Designing a minibinder against the putative translation initiation factor SUI1

The target was a putative eukaryotic translation initiation factor SUI1.

Target sequence: MFFGFDTEGIKDPFKQIGSVDNGSSASRIVHIRNHQRNGRKSVTTVQGLEESLDLKKMVRALKKEFSCNGTIIAHAEHGSIIQLQGDKRQDVVKFLEREKLVTPDQIRIHGA

Starting binder: QSKPSKKMRKRLARLDAILSPMWDAAERLTKEDKRQGGDEEASDRIGALFAATWAGWEAIDAAQ

Every structure and outcome here came from a model's prediction, not from an experiment.

Mutant 1. Swapping in Ser43Asn/Asp61Ser gave a much weaker predicted binder. On the binder's second helix, Asn43 kept a hydrogen bond to target Lys63 but lost the backbone bond to target Asn69. Ser61, now uncharged, gave up the salt bridge to target Arg37. Since the edits came together, neither could be blamed alone.

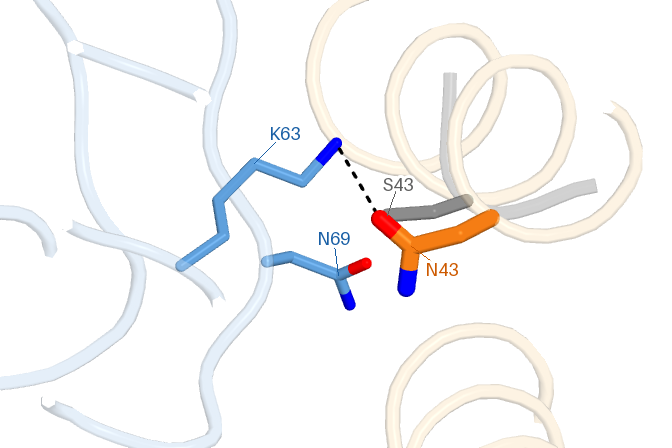
Ser43Asn beside target Lys63 and Asn69, with the old side chain gray, the new one orange and target residues blue. Here and below, any dashes link polar atoms that lie close in one sampled model; the description keeps to bonds found in a majority of the models.

Mutant 2. Here was the takeaway for Asp61Ile: predicted binding held steady. Isoleucine, near the end of the second helix, made no lasting target contact. The bridge to target Arg37 thus looked dispensable, which cast suspicion on Asn43 in the previous mutant.

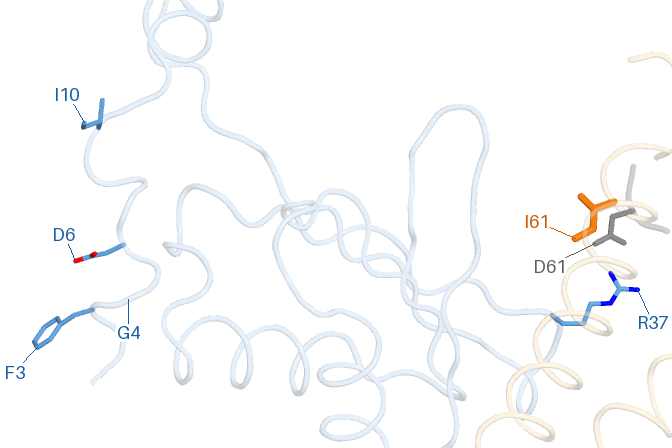
Asp61Ile with target Phe3, Ile10 and Arg37.

Mutant 3. Relative to the running best, still the starting design, Asp16Glu/Asp61Tyr weakened the predicted association. The longer Glu16, on the first helix, preserved its salt bridge to target Arg37, while Tyr61 lay against that arginine instead of pairing with its charge. Binder Ile46 and Gly47 lost hold of target Asn69, but the contacts gave no clear cause.

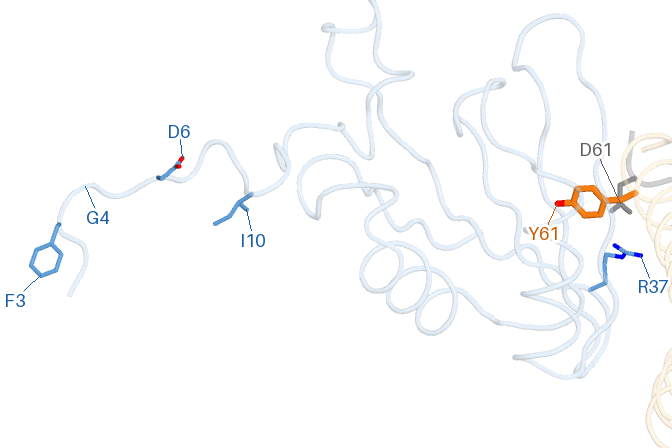
Asp61Tyr with target Phe3, Ile10 and Arg37.

Mutant 4. Thr30Arg/Gly38Asp left the design a stronger predicted binder, and it became the running best. On the first helix, Thr30 had hydrogen-bonded to target Asn69. Arg30 rested against that residue and reached the backbone of target Lys63 and Cys68, where carbonyl oxygens would suit its hydrogen-bond donors. In the binder's loop, Asp38 added a salt bridge to target Lys64 where glycine had offered nothing. Either edit, or both, could have helped.

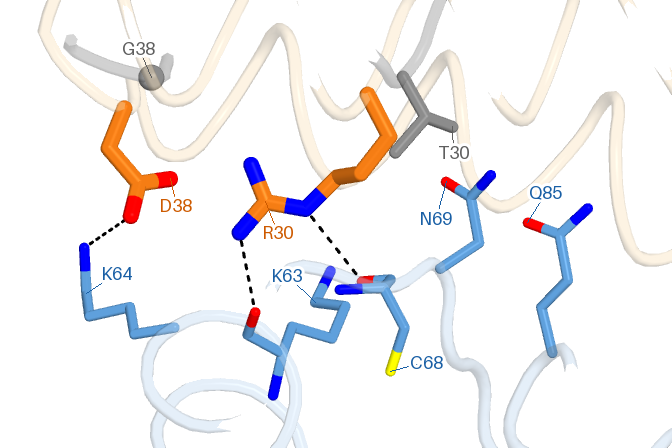
Thr30Arg/Gly38Asp with target Lys63, Lys64, Cys68 and Asn69.

Mutant 5. With Glu27Gln/Lys31Tyr swapped in, the design was predicted to bind much like the running best. On the first helix, Gln27 leaned on target Gln85 just as glutamate had, so the charge seemed unnecessary. Lys31 had only grazed target Ser67, and tyrosine found no stable partner.

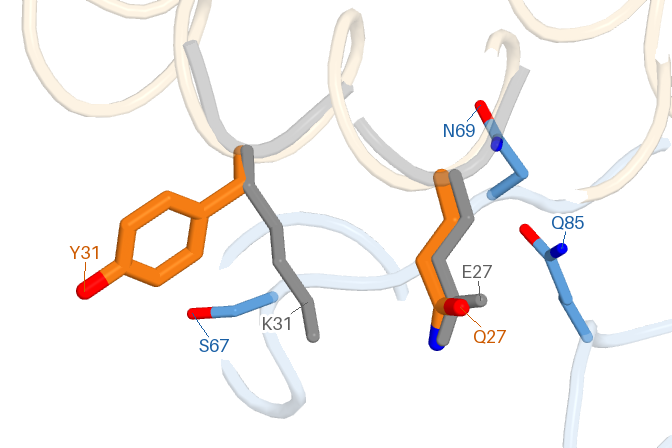
Glu27Gln/Lys31Tyr with target Ser67, Asn69 and Gln85.

Mutant 6. The takeaway for Lys34Tyr/Glu40Ala was little change in predicted binding. Tyr34, late in the first helix, stayed against target Lys64 and Ser67 without the lysine's hydrogen bonds. Ala40, early in the second helix, gave up the salt bridge to target Arg60, and binder Asp38 lost its bridge to target Lys64. These polar links apparently added little, perhaps because water competed for them.

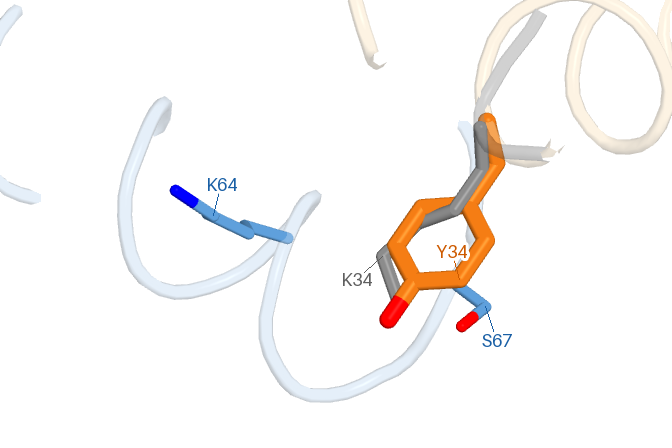
Lys34Tyr with target Lys64 and Ser67.

Mutant 7. Relative to the running best, Trp23Thr/Ile46His sharply weakened the modelled association. Trp23, on the first helix, had covered target Lys41, Ser42, Val43 and Gln85, whereas the small threonine scarcely reached Lys41. Binder position 46 only brushed target Asn69 with either side chain. Losing the broad aromatic ring was the likelier cause, though it was not tested alone.

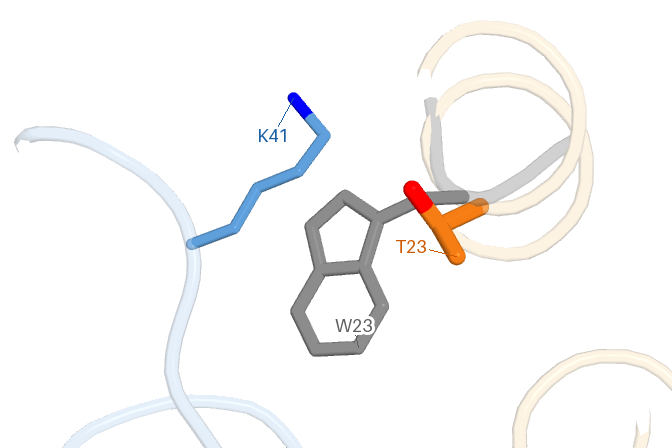
Trp23Thr near target Lys41, with the old binder laid onto the new pose.

Mutant 8. Trp57Phe left the design a stronger binder in the prediction, and it was carried forward. Both rings, on the second helix, lay against target Arg37 and Lys41, whose long, positively tipped side chains suit an aromatic face. The smaller ring may have fitted more comfortably, but the unchanged partners did not explain the gain.

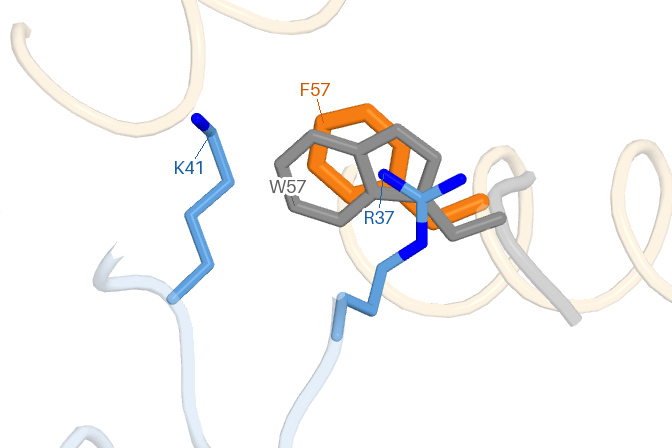
Trp57Phe with target Arg37 and Lys41.

Mutant 9. Swap in Glu40Asp/Phe50Trp, and the binder came out stronger in the model, making it the new running best. The shorter Asp40 still touched target Arg60 but moved its salt bridge to target Lys64. Trp50, midway along the second helix, inherited phenylalanine's partners on the target: Val43, Asn69, Gly70, Gln83, Leu84 and Gln85. A larger ring plausibly covered that patch more fully, although the edits could not be separated.

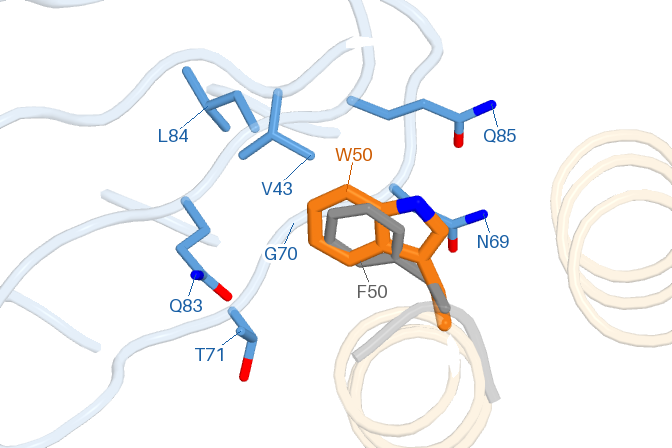
Phe50Trp with target Val43, Asn69, Gly70, Gln83, Leu84 and Gln85.

Mutant 10. For Lys34Ala, the takeaway was that computed binding held steady. Alanine lost the lysine's hydrogen bond to the backbone of target Lys64 and its contact with target Ser67. Binder Asp38 also traded its polar links to target Lys64 for simple packing. Again, this edge of the interface seemed forgiving.

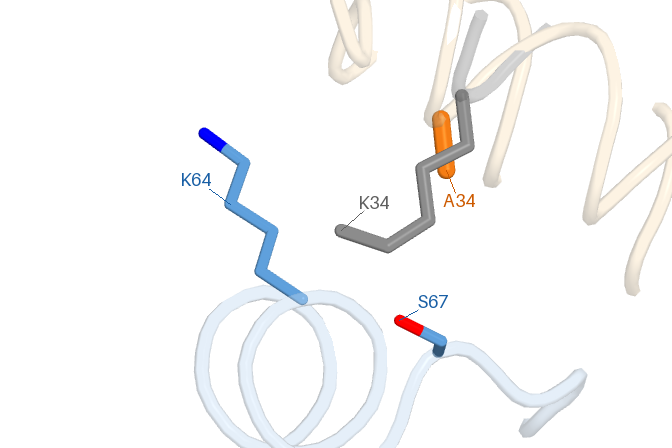
Lys34Ala with target Lys64 and Ser67.

Mutant 11. Compared with the running best, Ala26Ile/Phe57Gln greatly weakened the predicted association. Ala26, on the first helix, had made a backbone hydrogen bond to target Asn69, which the bulkier isoleucine hardly touched. Gln57 stayed against target Arg37 but let go of Lys41. Binder Trp23 also slipped off target Lys41 and Val43, and binder Asp16 lost its bridge to target Arg37. Crowding at 26, the missing ring at 57, or both may have unsettled the helices.

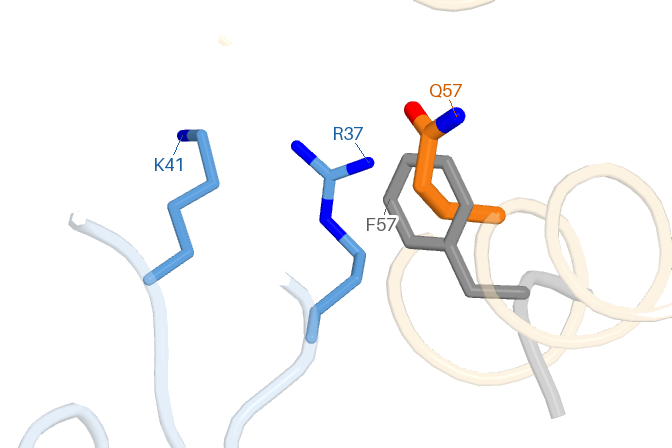
Phe57Gln with target Arg37 and Lys41.

Mutant 12. Lys10Arg/Lys34Ala left the design about as good a predicted binder as the running best. Position 10, on the first helix, had no steady target contact with either basic residue. Ala34 shed the same links to target Lys64 and Ser67 as before, so the arginine appeared to add nothing.

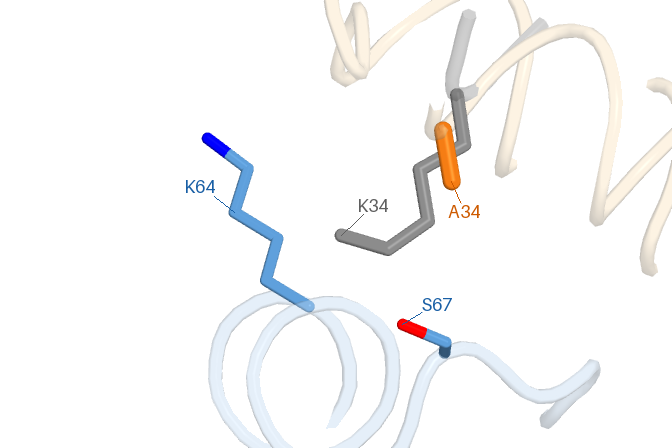
Lys34Ala with target Lys64 and Ser67.

Mutant 13. Swapping in Arg30Phe/Asp44Gln produced a weaker predicted binder. Phe30 settled against target Ser67, Cys68 and Asn69, but its ring could not replace arginine's hydrogen bonds to the target backbone. On the second helix, neutral Gln44 lost the aspartate's salt bridges to target Arg60 and Lys63. Either loss might have been responsible.

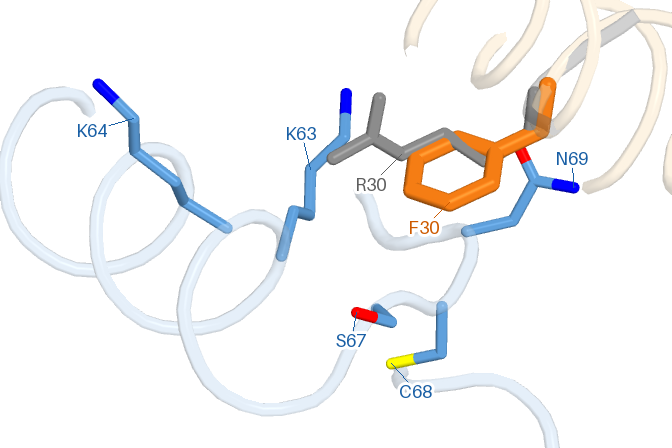
Arg30Phe with target Lys63, Ser67, Cys68 and Asn69.

Mutant 14. Here was the takeaway for Asp38Pro/Phe57Asp: predicted binding deteriorated badly. Pro38 abandoned target Lys64, and binder Arg30 shifted from the backbone of target Lys63 and Cys68 to that of Ser67, perhaps because proline reshaped the loop. Asp57 formed salt bridges with target Arg37 and Lys41, yet that attractive pairing did not make up for the altered loop and missing ring together.

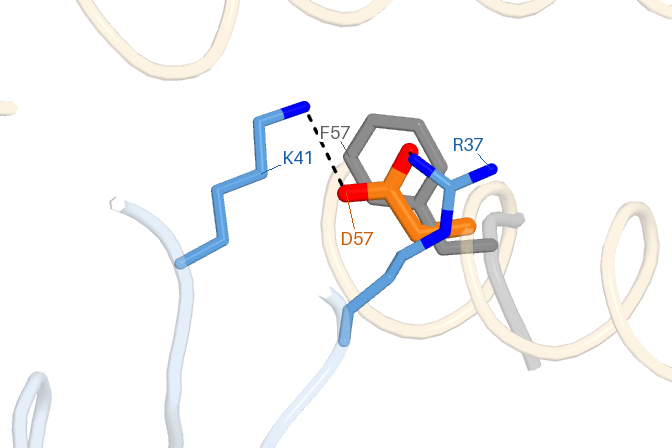
Phe57Asp with target Arg37 and Lys41.

Mutant 15. Relative to the running best, Asp38Gly/Phe57Trp weakened the computed association. Both edits restored starting residues. Trp57 still lay against target Arg37 and Lys41, but had already ranked below phenylalanine. Gly38 lost touch with target Lys64, and binder Arg30 shifted just as it had with proline, hinting that Asp38 helped position this region.

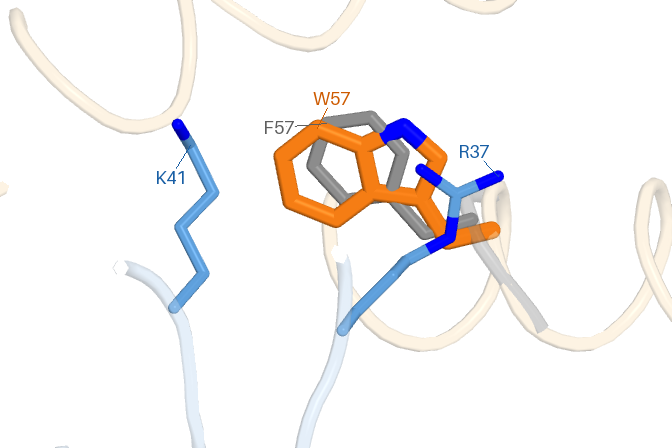
Phe57Trp with target Arg37 and Lys41.

Mutant 16. Gln36Arg left the design an equally good binder by prediction, give or take. Neither side chain, at the end of the first helix, held on to the target, so the added charge presumably had nothing to act on.

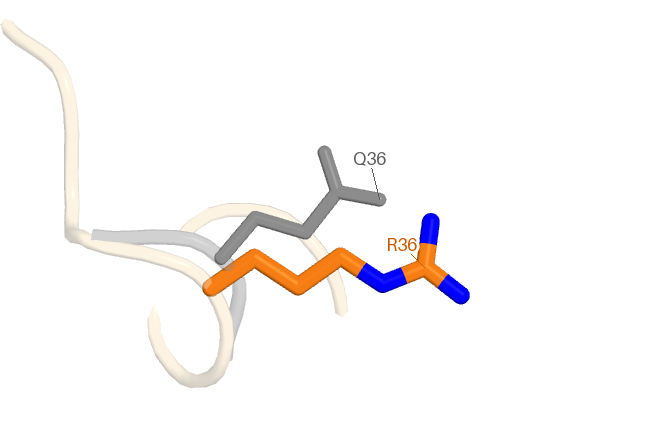
Gln36Arg, with no target residue close enough to draw.

The overall best was mutant 9, which carried Thr30Arg/Gly38Asp/Glu40Asp/Phe50Trp/Trp57Phe and was predicted to bind far better than the starting design.

Final binder: QSKPSKKMRKRLARLDAILSPMWDAAERLRKEDKRQGDDDEASDRIGALWAATWAGFEAIDAAQ

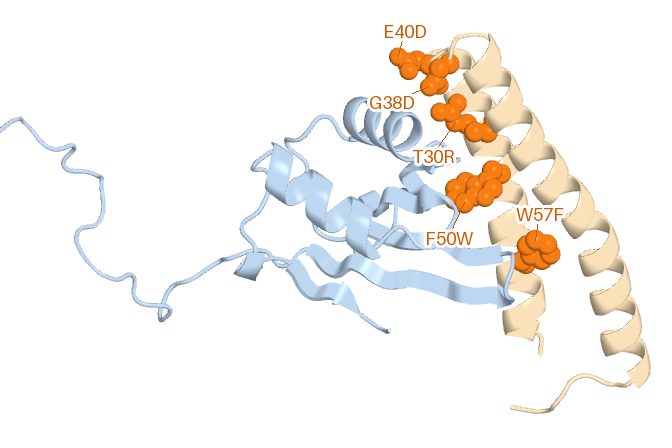
The final complex, with the target pale blue, the binder pale orange and side chains that differ from the start as orange spheres.

So what did this target want? The predictions favored aromatic side chains over its strands: binder Trp23 and Trp50 around target Val43 and Gln85, and binder Phe57 against target Arg37 and Lys41. Binder Trp54 lay there too, but was never varied. Only Phe57's benefit was shown by a lone edit.

Toward the target's basic helix and adjoining loop, the predictions favored binder Arg30 as a hydrogen-bond donor to the backbone, with aspartates at 38 and 44 facing target Arg60, Lys63 and Lys64. The small binder residues Ala26 and Ser43 were best kept. Binder positions 10, 27, 31, 34, 36, 40 and 61 tolerated at least some change.

On the evidence of paired edits, the things to avoid were small or polar replacements for the rings at 23 and 57, extra bulk at 26 or 43, proline or glycine at 38, and giving up the charges at 30 and 44 together. In these predictions, a salt bridge alone was a poor guide to a better design.